# Substitutions in a minibinder against a dehydratase medium subunit

The target was a dehydratase medium subunit from Bacillota.

Target sequence: MNNKPSINIYYSNLIKDHSLYTQLLWGIEEEGLPYQCVSKELNNALELAYAAAESSRLSVGIGIDSTGDIILHYQKLDKDKPLFKINIDEGYANLRKLGANSARLIKGIPFKSFEENIEFQEYMKEEKFKVLHDVKNKNTKKENIDLKKIVTAVIEKLYGEGV

Starting binder: NSDSDDDVISDEQLEAYAADNARELLRKIYAEEGEDDGDEEIEEEIEEFKEEFKKLSHFEKLNVFQLLFRLLR

Predicted starting complex, target first:
């Protein structure tokens, strides 16, 4: 049972209305990764998220407590410093984005922004194409990728001005 | 200041993780090219990377960290 790779979602058993969190699950499903939800007696989103990440073969955990805090964590990070934290009161769009981001962490593709930024979204489309092009260029016999070149290109595309 | 808003990974922590990942990736690249004395070049490249990384927003830092982490796997 625990051998099945999944994003693990641990939530407090004090949460009575699970329908408030449906958008989180739809965000994960849209990205095409499996998940498991487990009710726990803990009521601390950080502790829940880290325990979920530790139990996940994909090393990705989401914790939800009764205050509406939702934390996305990764097993290899410092326990006290998760990647993302939102609250249900921020709205369903952020909930869906958090779910998508848990899957995107595994897929290695750019995260969705919790703050709308039209310029950033357009930049991420171009950068995704360039990174995929560099990775897909396996027809060349030179498989060595100059990290400085790739990282510099990503930084320049992310911000455009270079500063 | 750093004590008051520690709910998520900080820019400084992201920089440290990203730099460690970048350094490890560069070591692999230089080893495959047969360069034995690449450590000084690597540290110079890492310092340049850190200077550019600091200019990024928090969200941009997250994405660069994720990319480097992906490339190591």
């Amino acid at each position: 049972m625990n051998n099945k790779p999944s994003i693990n979602i641990y939530y407090s058993n004090l949460i009575k209305d699970h329908s408030l969190y449906t958008q989180l699950l739809w965000g994960i499903e849209e990205e095409g990764l499996p998940y498991q939800c487990v009710s726990k007696e803990l009521n601390n989103a950080l502790e829940l998220a880290y325990a979920a990440a530790e139990s996940s073969r994909l090393s990705v955990g989401i914790g939800i407590d009764s205050t509406g805090d939702i934390i996305l964590h990764y097993q290899k990070l410092d326990k006290d410093k998760p990647l993302f934290k939102i609250n249900i009161d921020e709205g369903y769009a952020n909930l869906r984005k958090l779910g998508a981001n848990s899957a995107r962490l595994i897929k290695g593709i750019p995260f969705k922004s919790f703050e709308e930024n039209i310029e950033f979204q357009e930049y991420m489309k171009e950068e995704k194409f360039k990174v995929l092009h560099d990775v897909k260029n396996k027809n060349t016999k030179k498989e060595n990728i100059d990290l400085k070149k790739i990282v510099t290109a990503v930084i320049e595309k992310l911000y455009g001005e270079g500063v | 200041n750093s004590d008051s808003d520690d709910d998520v990974i900080s820019d400084e922590q992201l920089e440290a993780y990203a730099a460690d990942n970048a350094r490890e990736l560069l070591r692999k690249i230089y080893a495959e090219e047969g360069e034995d004395d690449g450590d000084e070049e690597i540290e110079e490249e890492i310092e340049e990377f850190k200077e550019e990384f600091k200019k990024l927003s928090h969200f941009e830092k997250l994405n660069v960290f994720q990319l480097l982490f992906r490339l190591l796997r």

Every structure and every effect of a sequence change described here was predicted by computer, not measured.

## Val8Thr and Arg70Lys

The first candidate, carrying Val8Thr and Arg70Lys, was predicted to boost binding. In the binder's N-terminal loop, Thr8 kept valine's contacts with target Pro82 and Phe84 but left Lys85. On helix 3, Lys70 touched target Lys107 as well as Gly108. The binder also shifted, bringing helix 1 against target Lys142 and Leu147, so the gain may have arisen away from either substitution. This candidate became the parent sequence.

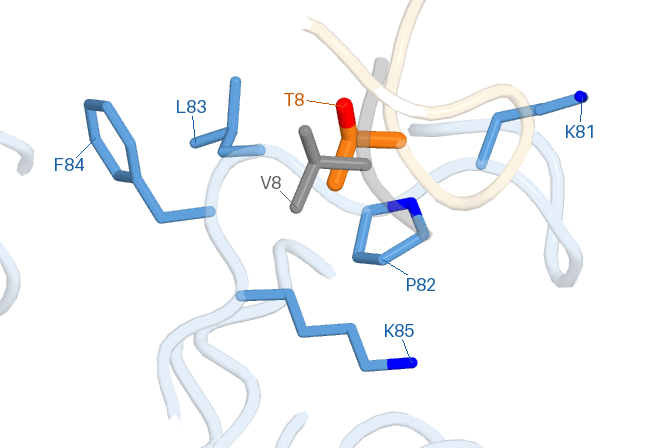
Val8Thr beside target residues Lys81 to Lys85, with the old side chain gray, the new one orange and the target's residues blue. Dashes in these pictures mark polar contacts in a single prediction; the discussion ignores those that don't recur across predictions.

## Tyr17His and Phe69Lys

Tyr17His with Phe69Lys was predicted to be neutral. On helix 1, His17 still met target Leu77 but lacked tyrosine's hydrogen bonds to Asp78. Lys69 stayed against target Tyr74 and added a hydrogen bond to the Leu105 backbone, perhaps compensating. The parent sequence was retained.

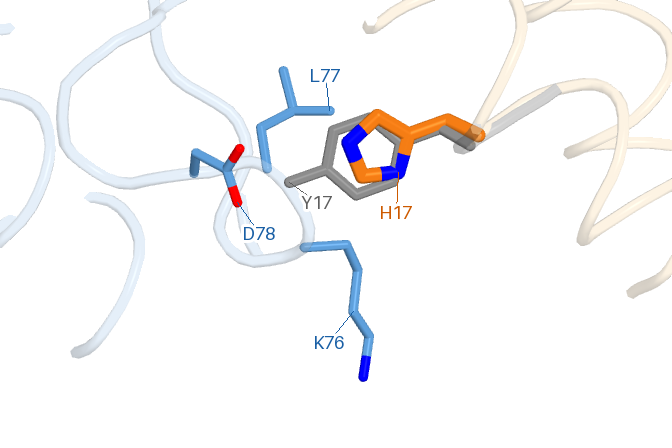
Tyr17His with target Lys76, Leu77 and Asp78.

## Glu60Asp and Gln66Ala

Two helix 3 substitutions, Glu60Asp and Gln66Ala, came out ahead in the prediction. Glu60 had rested against target Tyr159, whereas the shorter Asp60 formed a salt bridge with Lys125. Ala66 gave up glutamine's contact with target Gly108 and its hydrogen bond to the Ile109 backbone, but still met Leu105 and Phe111. A small nonpolar residue may have suited that hydrophobic patch. As the binder moved, its Phe65 reached target Leu83 and its contacts with Lys142 disappeared. Both substitutions entered the parent sequence.

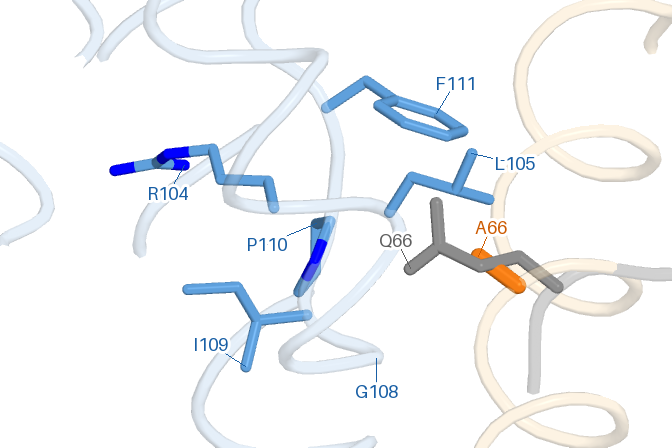
Gln66Ala with target Arg104, Leu105 and Gly108 to Phe111.

## Val64Ile and Phe69Tyr

With Val64Ile and Phe69Tyr, the candidate scored level with the parent sequence. Val64 had only grazed target Phe129, while Ile64 lay against Val151 and Val154. Tyr69 kept target Tyr74 and hydrogen-bonded to the Leu58 backbone. Binder Gln13 lost its hydrogen bond to target Asp78, possibly offsetting these additions. Neither substitution was kept.

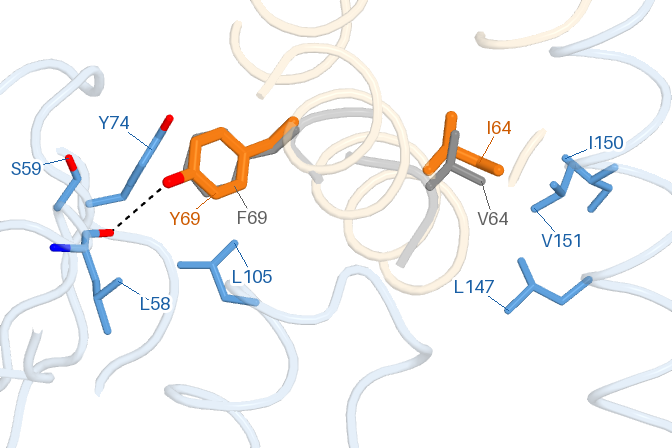
Phe69Tyr and Val64Ile among target residues including Leu58, Tyr74 and Val151.

## Asp60Glu and Arg73Leu

Asp60Glu and Arg73Leu together were predicted to diminish binding and were discarded. Restoring glutamate removed the salt bridge to target Lys125. At the binder's C-terminus, Arg73 had lain against target Ile106 and hydrogen-bonded to its backbone, whereas leucine, whose side chain cannot donate such a bond, found no stable partner. Either loss could have been responsible.

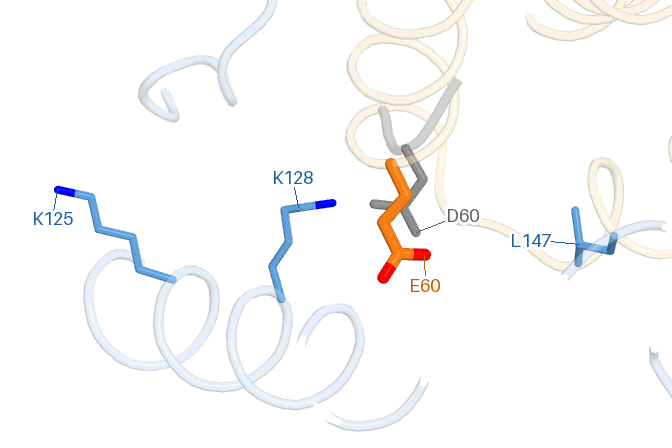
Asp60Glu with target Lys125, Lys128 and Leu147.

## Ala22Gly and Arg73His

The candidate bearing Ala22Gly and Arg73His ranked lower than the parent sequence and was dropped. His73 merely brushed target Lys76, apparently too short to reproduce arginine's hold on Ile106. Ala22 had no lasting target contact and Gly22 only skimmed Leu147, but glycine's flexibility might have destabilized helix 1.

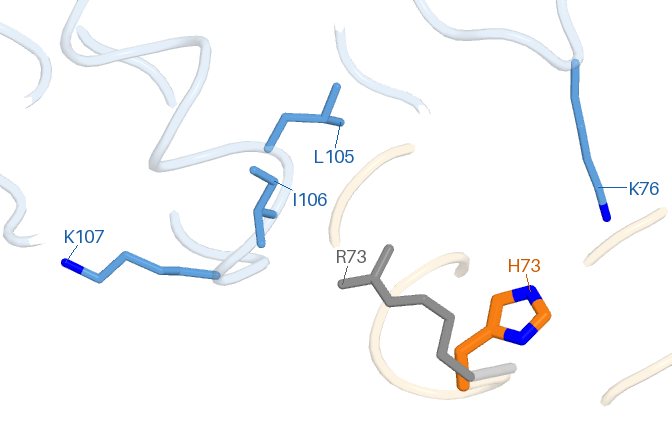
Arg73His with target Lys76, Leu105, Ile106 and Lys107.

## Ile9Val and Leu67Met

Ile9Val plus Leu67Met left predicted binding essentially unchanged. In the N-terminal loop, the smaller Val9 lost target Leu77 but preserved the Leu83 contact and the backbone hydrogen bond with Pro82. On helix 3, Met67 traded target Phe129 for Pro110. Both positions stayed hydrophobic, which may explain the tolerance. The parent sequence stood.

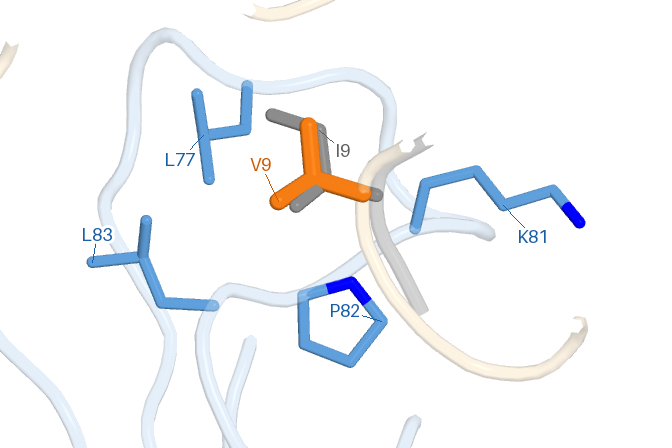
Ile9Val with target Leu77, Lys81, Pro82 and Leu83.

## Glu45Ser and Leu62Arg

Combining Glu45Ser and Leu62Arg was predicted to be strongly deleterious. Position 45, on helix 2, had no consistent target contact before or after. Leu62, on helix 3, had nestled against target Phe84 and Phe111. Arg62 kept both and added a hydrogen bond to the Leu83 backbone, but that probably could not repay the cost of burying a charge among aromatic rings. The pair was rejected.

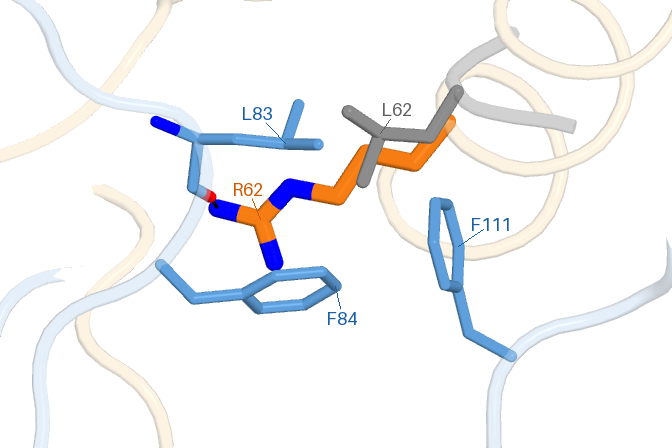
Leu62Arg with target Leu83, Phe84 and Phe111.

## Glu45Asn and Leu62Pro

Glu45Asn with Leu62Pro scored far below the parent sequence and was set aside. Asn45 made no lasting target contact. Pro62 still touched target Phe84 and Phe111, but proline lacks the backbone NH that a helix needs and may have distorted helix 3. Consistent with that, nearby binder Phe59 lost target Phe111 and Lys112.

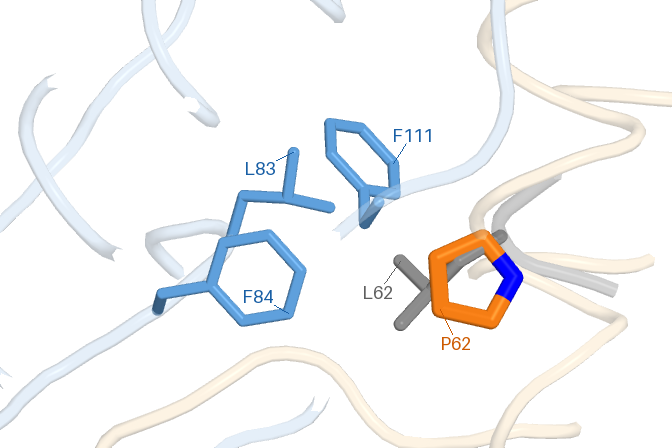
Leu62Pro with target Leu83, Phe84 and Phe111.

## Ile29Tyr and Phe59Trp

The prediction for Ile29Tyr and Phe59Trp was neutral. Position 29, on helix 1, engaged the target with neither residue. On helix 3, Trp59 retained phenylalanine's contacts with target Phe111, Lys112 and Ser113 and extended to Phe84. The site seemed to accommodate a larger ring without rewarding it, and the parent sequence remained.

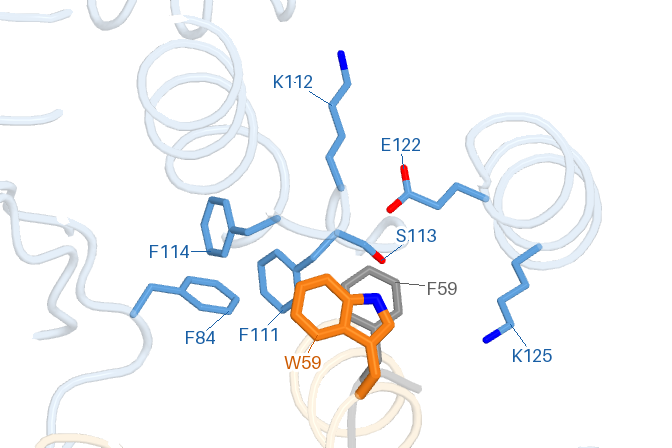
Phe59Trp among target residues including Phe84, Phe111, Lys112 and Ser113.

## Thr8Leu and Glu52Ile

Thr8Leu and Glu52Ile ranked alongside the parent sequence and were not adopted. Leu8 met the same target Pro82 and Phe84 as threonine. On helix 2, Ile52 reached target Val151 where glutamate had no regular partner, but binder Tyr17 lost a hydrogen bond to target Asp78. Added hydrophobicity brought no net predicted gain.

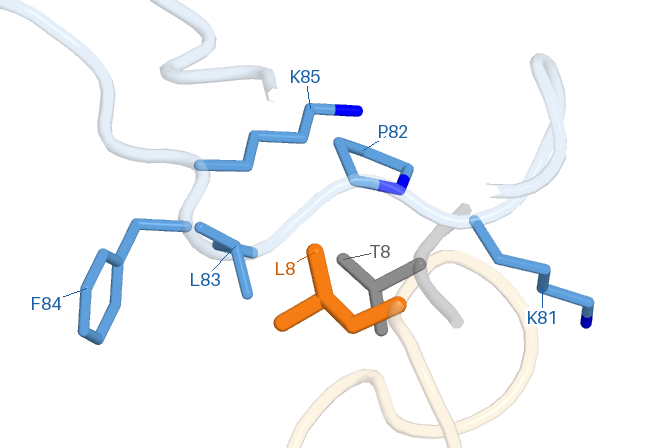
Thr8Leu beside target residues Lys81 to Lys85.

## Leu26Phe and Glu48Lys

Introducing Leu26Phe and Glu48Lys made no appreciable difference to predicted binding. On helix 1, Phe26 leaned on target Lys148, whereas leucine had no persistent contact. Position 48, on helix 2, had none with either charge, suggesting that it mattered little in this pose. The parent sequence was unchanged.

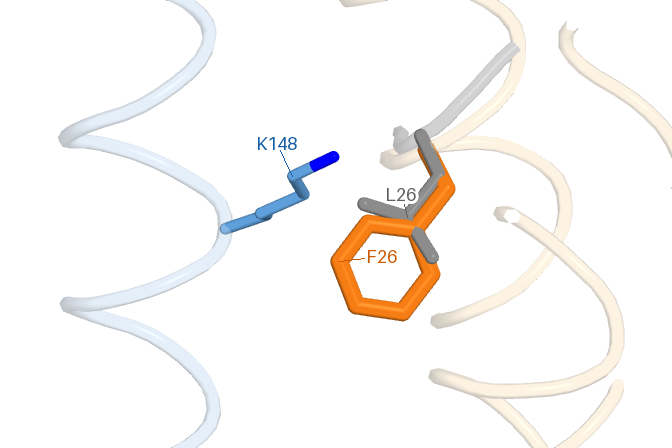
Leu26Phe near target Lys148, with the old binder laid onto the new pose.

## Tyr17His and Asn63Phe

Tyr17His paired with Asn63Phe came out far behind in the prediction and was abandoned. The binder could not be placed reliably, so its new contacts were unknown. Asn63, on helix 3, had fitted against target Pro110 and Phe129 and hydrogen-bonded to the Phe111 backbone, a bond that a bulky phenyl ring cannot make. Since His17 had appeared in a neutral candidate, Phe63 was the likelier cause, although losing Tyr17's bonds to target Asp78 may have contributed.

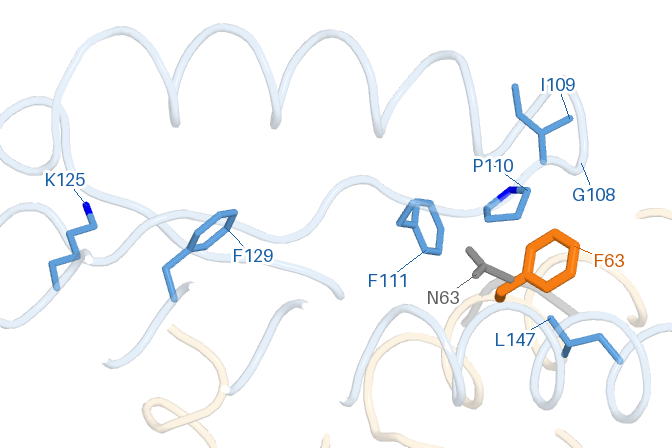
Asn63Phe among target residues including Pro110, Phe111 and Phe129.

## Phe59Gln and Ala66Trp

Phe59Gln and Ala66Trp were predicted to diminish binding sharply and were not kept. Gln59 hydrogen-bonded to the target's Phe111 backbone but sacrificed an aromatic ring and the Lys112 contact. Trp66 added target Tyr74 and a hydrogen bond to the Leu105 backbone. Its bulk may have pushed other parts of the interface apart, since binder Ile9, Gln13 and Phe65 lost target Leu77, Asp78 and Leu83, respectively.

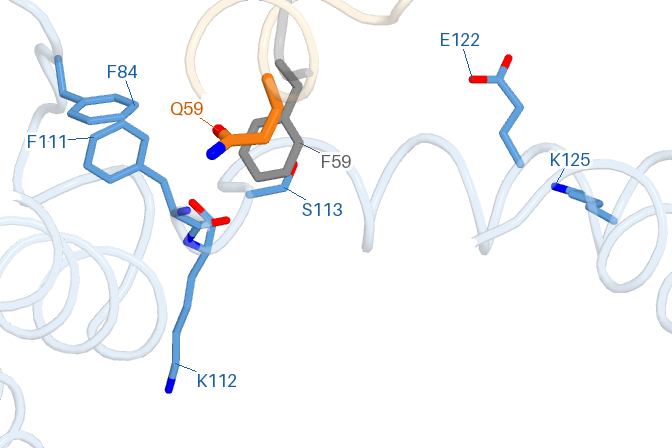
Phe59Gln among target residues including Phe84, Phe111, Lys112 and Ser113.

## Glu52Ala and Leu62Ala

A double alanine candidate, Glu52Ala and Leu62Ala, scored below the parent sequence and was discarded. Ala52 picked up target Ile150. Ala62 kept target Phe111 but no longer reached Phe84, and binder Phe65 lost target Leu83. Alanine probably underfilled the site, a milder defect than a charge or a helix-breaking residue.

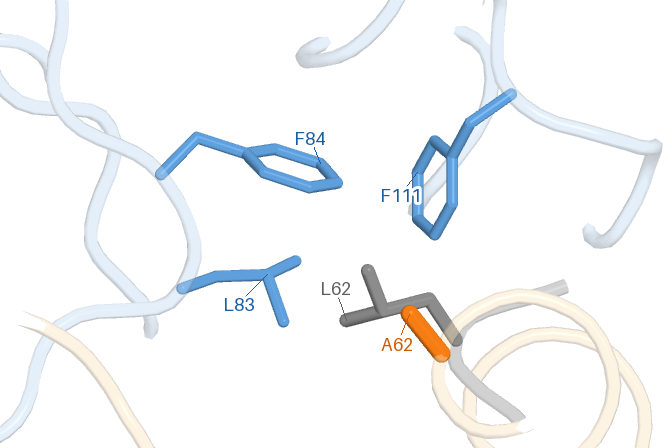
Leu62Ala with target Leu83, Phe84 and Phe111.

## Asp7Ala and Ile9Met

Two N-terminal loop substitutions, Asp7Ala and Ile9Met, ranked much lower than the parent sequence. Ala7 forfeited the salt bridge to target Lys85 and made only glancing contacts. Met9 preserved isoleucine's interactions and added target Lys81, while binder Gln13 lost its bond to target Asp78. The missing salt bridge was a plausible cause, though it was not tested alone. Neither substitution was retained.

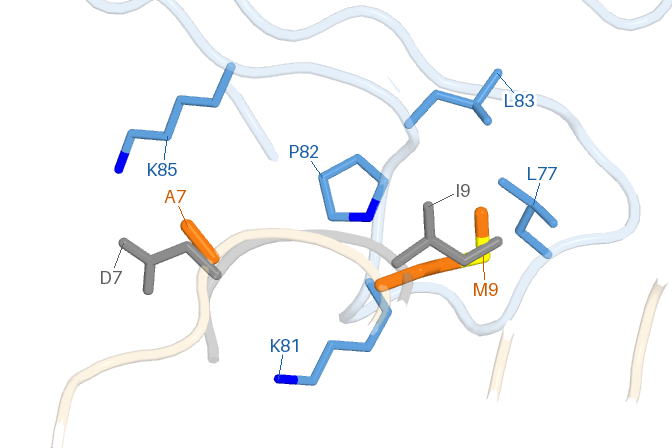
Ile9Met and Asp7Ala with target Leu77, Lys81, Pro82, Leu83 and Lys85.

## Leu26Tyr and Glu45Lys

Leu26Tyr with Glu45Lys was predicted to be neutral, leaving the parent sequence in place. Both new side chains lay against target Lys157, where the old ones had no stable partners. The shifted binder gained contacts elsewhere too, so contacts alone did not explain the unchanged prediction.

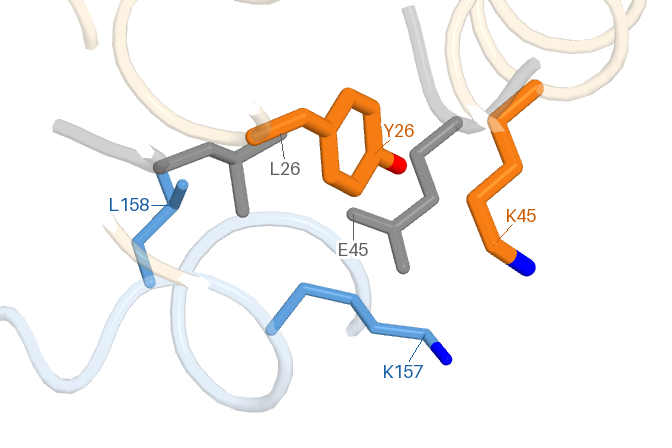
Leu26Tyr and Glu45Lys with target Lys157 and Leu158.

## Phe65Tyr and Phe69Ile

Phe65Tyr and Phe69Ile, one turn apart on helix 3, were predicted to be beneficial. Tyr65 kept target Leu77 and Leu83 and gained Tyr74, which Ile69 also continued to touch. The smaller residue at 69 may have made room for tyrosine at 65, though neither was tested separately. Both were carried forward.

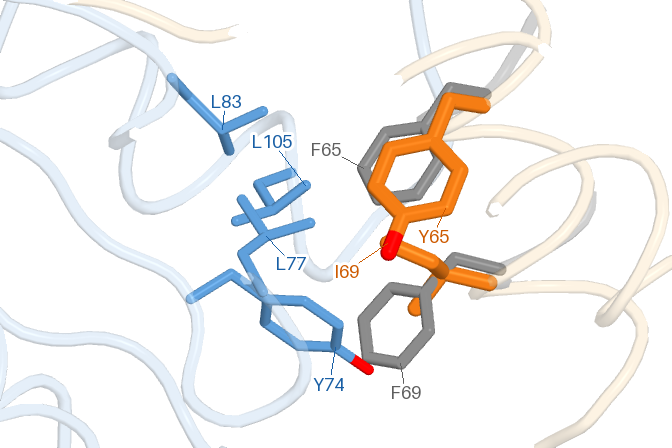
Phe65Tyr and Phe69Ile with target Tyr74, Leu77, Leu83 and Leu105.

## The final design

The best design combined Val8Thr, Glu60Asp, Phe65Tyr, Gln66Ala, Phe69Ile and Arg70Lys. It ranked far higher than the starting binder, and its interface was predicted with confidence.

Final binder: NSDSDDDTISDEQLEAYAADNARELLRKIYAEEGEDDGDEEIEEEIEEFKEEFKKLSHFDKLNVYALLIKLLR

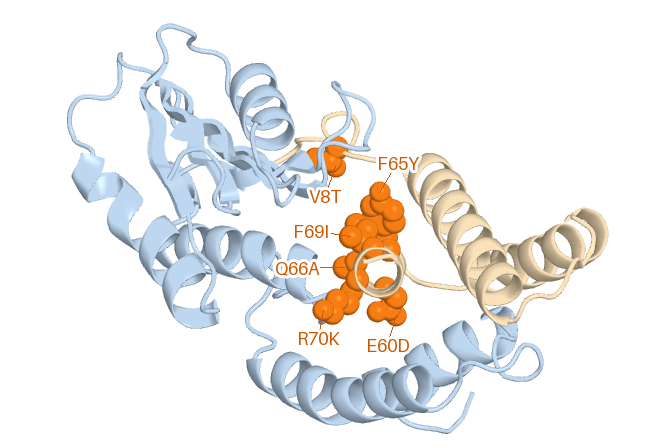
The final complex, with the target pale blue, the binder pale orange and side chains that differ from the start as orange spheres.

## What the predictions favored

Because substitutions came in pairs, these preferences are inferences. Helix 3 carried the core of the interface. The predictions favored an aromatic residue at binder position 59 beside target Phe111, leucine at 62 against Phe84 and Phe111, and asparagine at 63 bonding to the Phe111 backbone. They also favored a small residue at 66 beside target Leu105, and Tyr65 with Ile69 around Tyr74. Asp60 came in with a gain, but its salt bridge was absent from the final model.

At the binder's ends, the predictions favored Asp7 pairing with target Lys85, a branched hydrophobic residue at 9 against Leu83, and Arg73 holding Ile106. Extra contacts from helices 1 and 2 to the target's C-terminal region generally earned little.

The changes to avoid were those found in candidates that fell behind: arginine, proline or alanine at 62, bulky rings at 63 or 66, glutamine at 59, glycine at 22, and the loss of Asp7 or Arg73. A new hydrogen bond did not rescue candidates that put a charge or excess bulk into the hydrophobic core of the interface.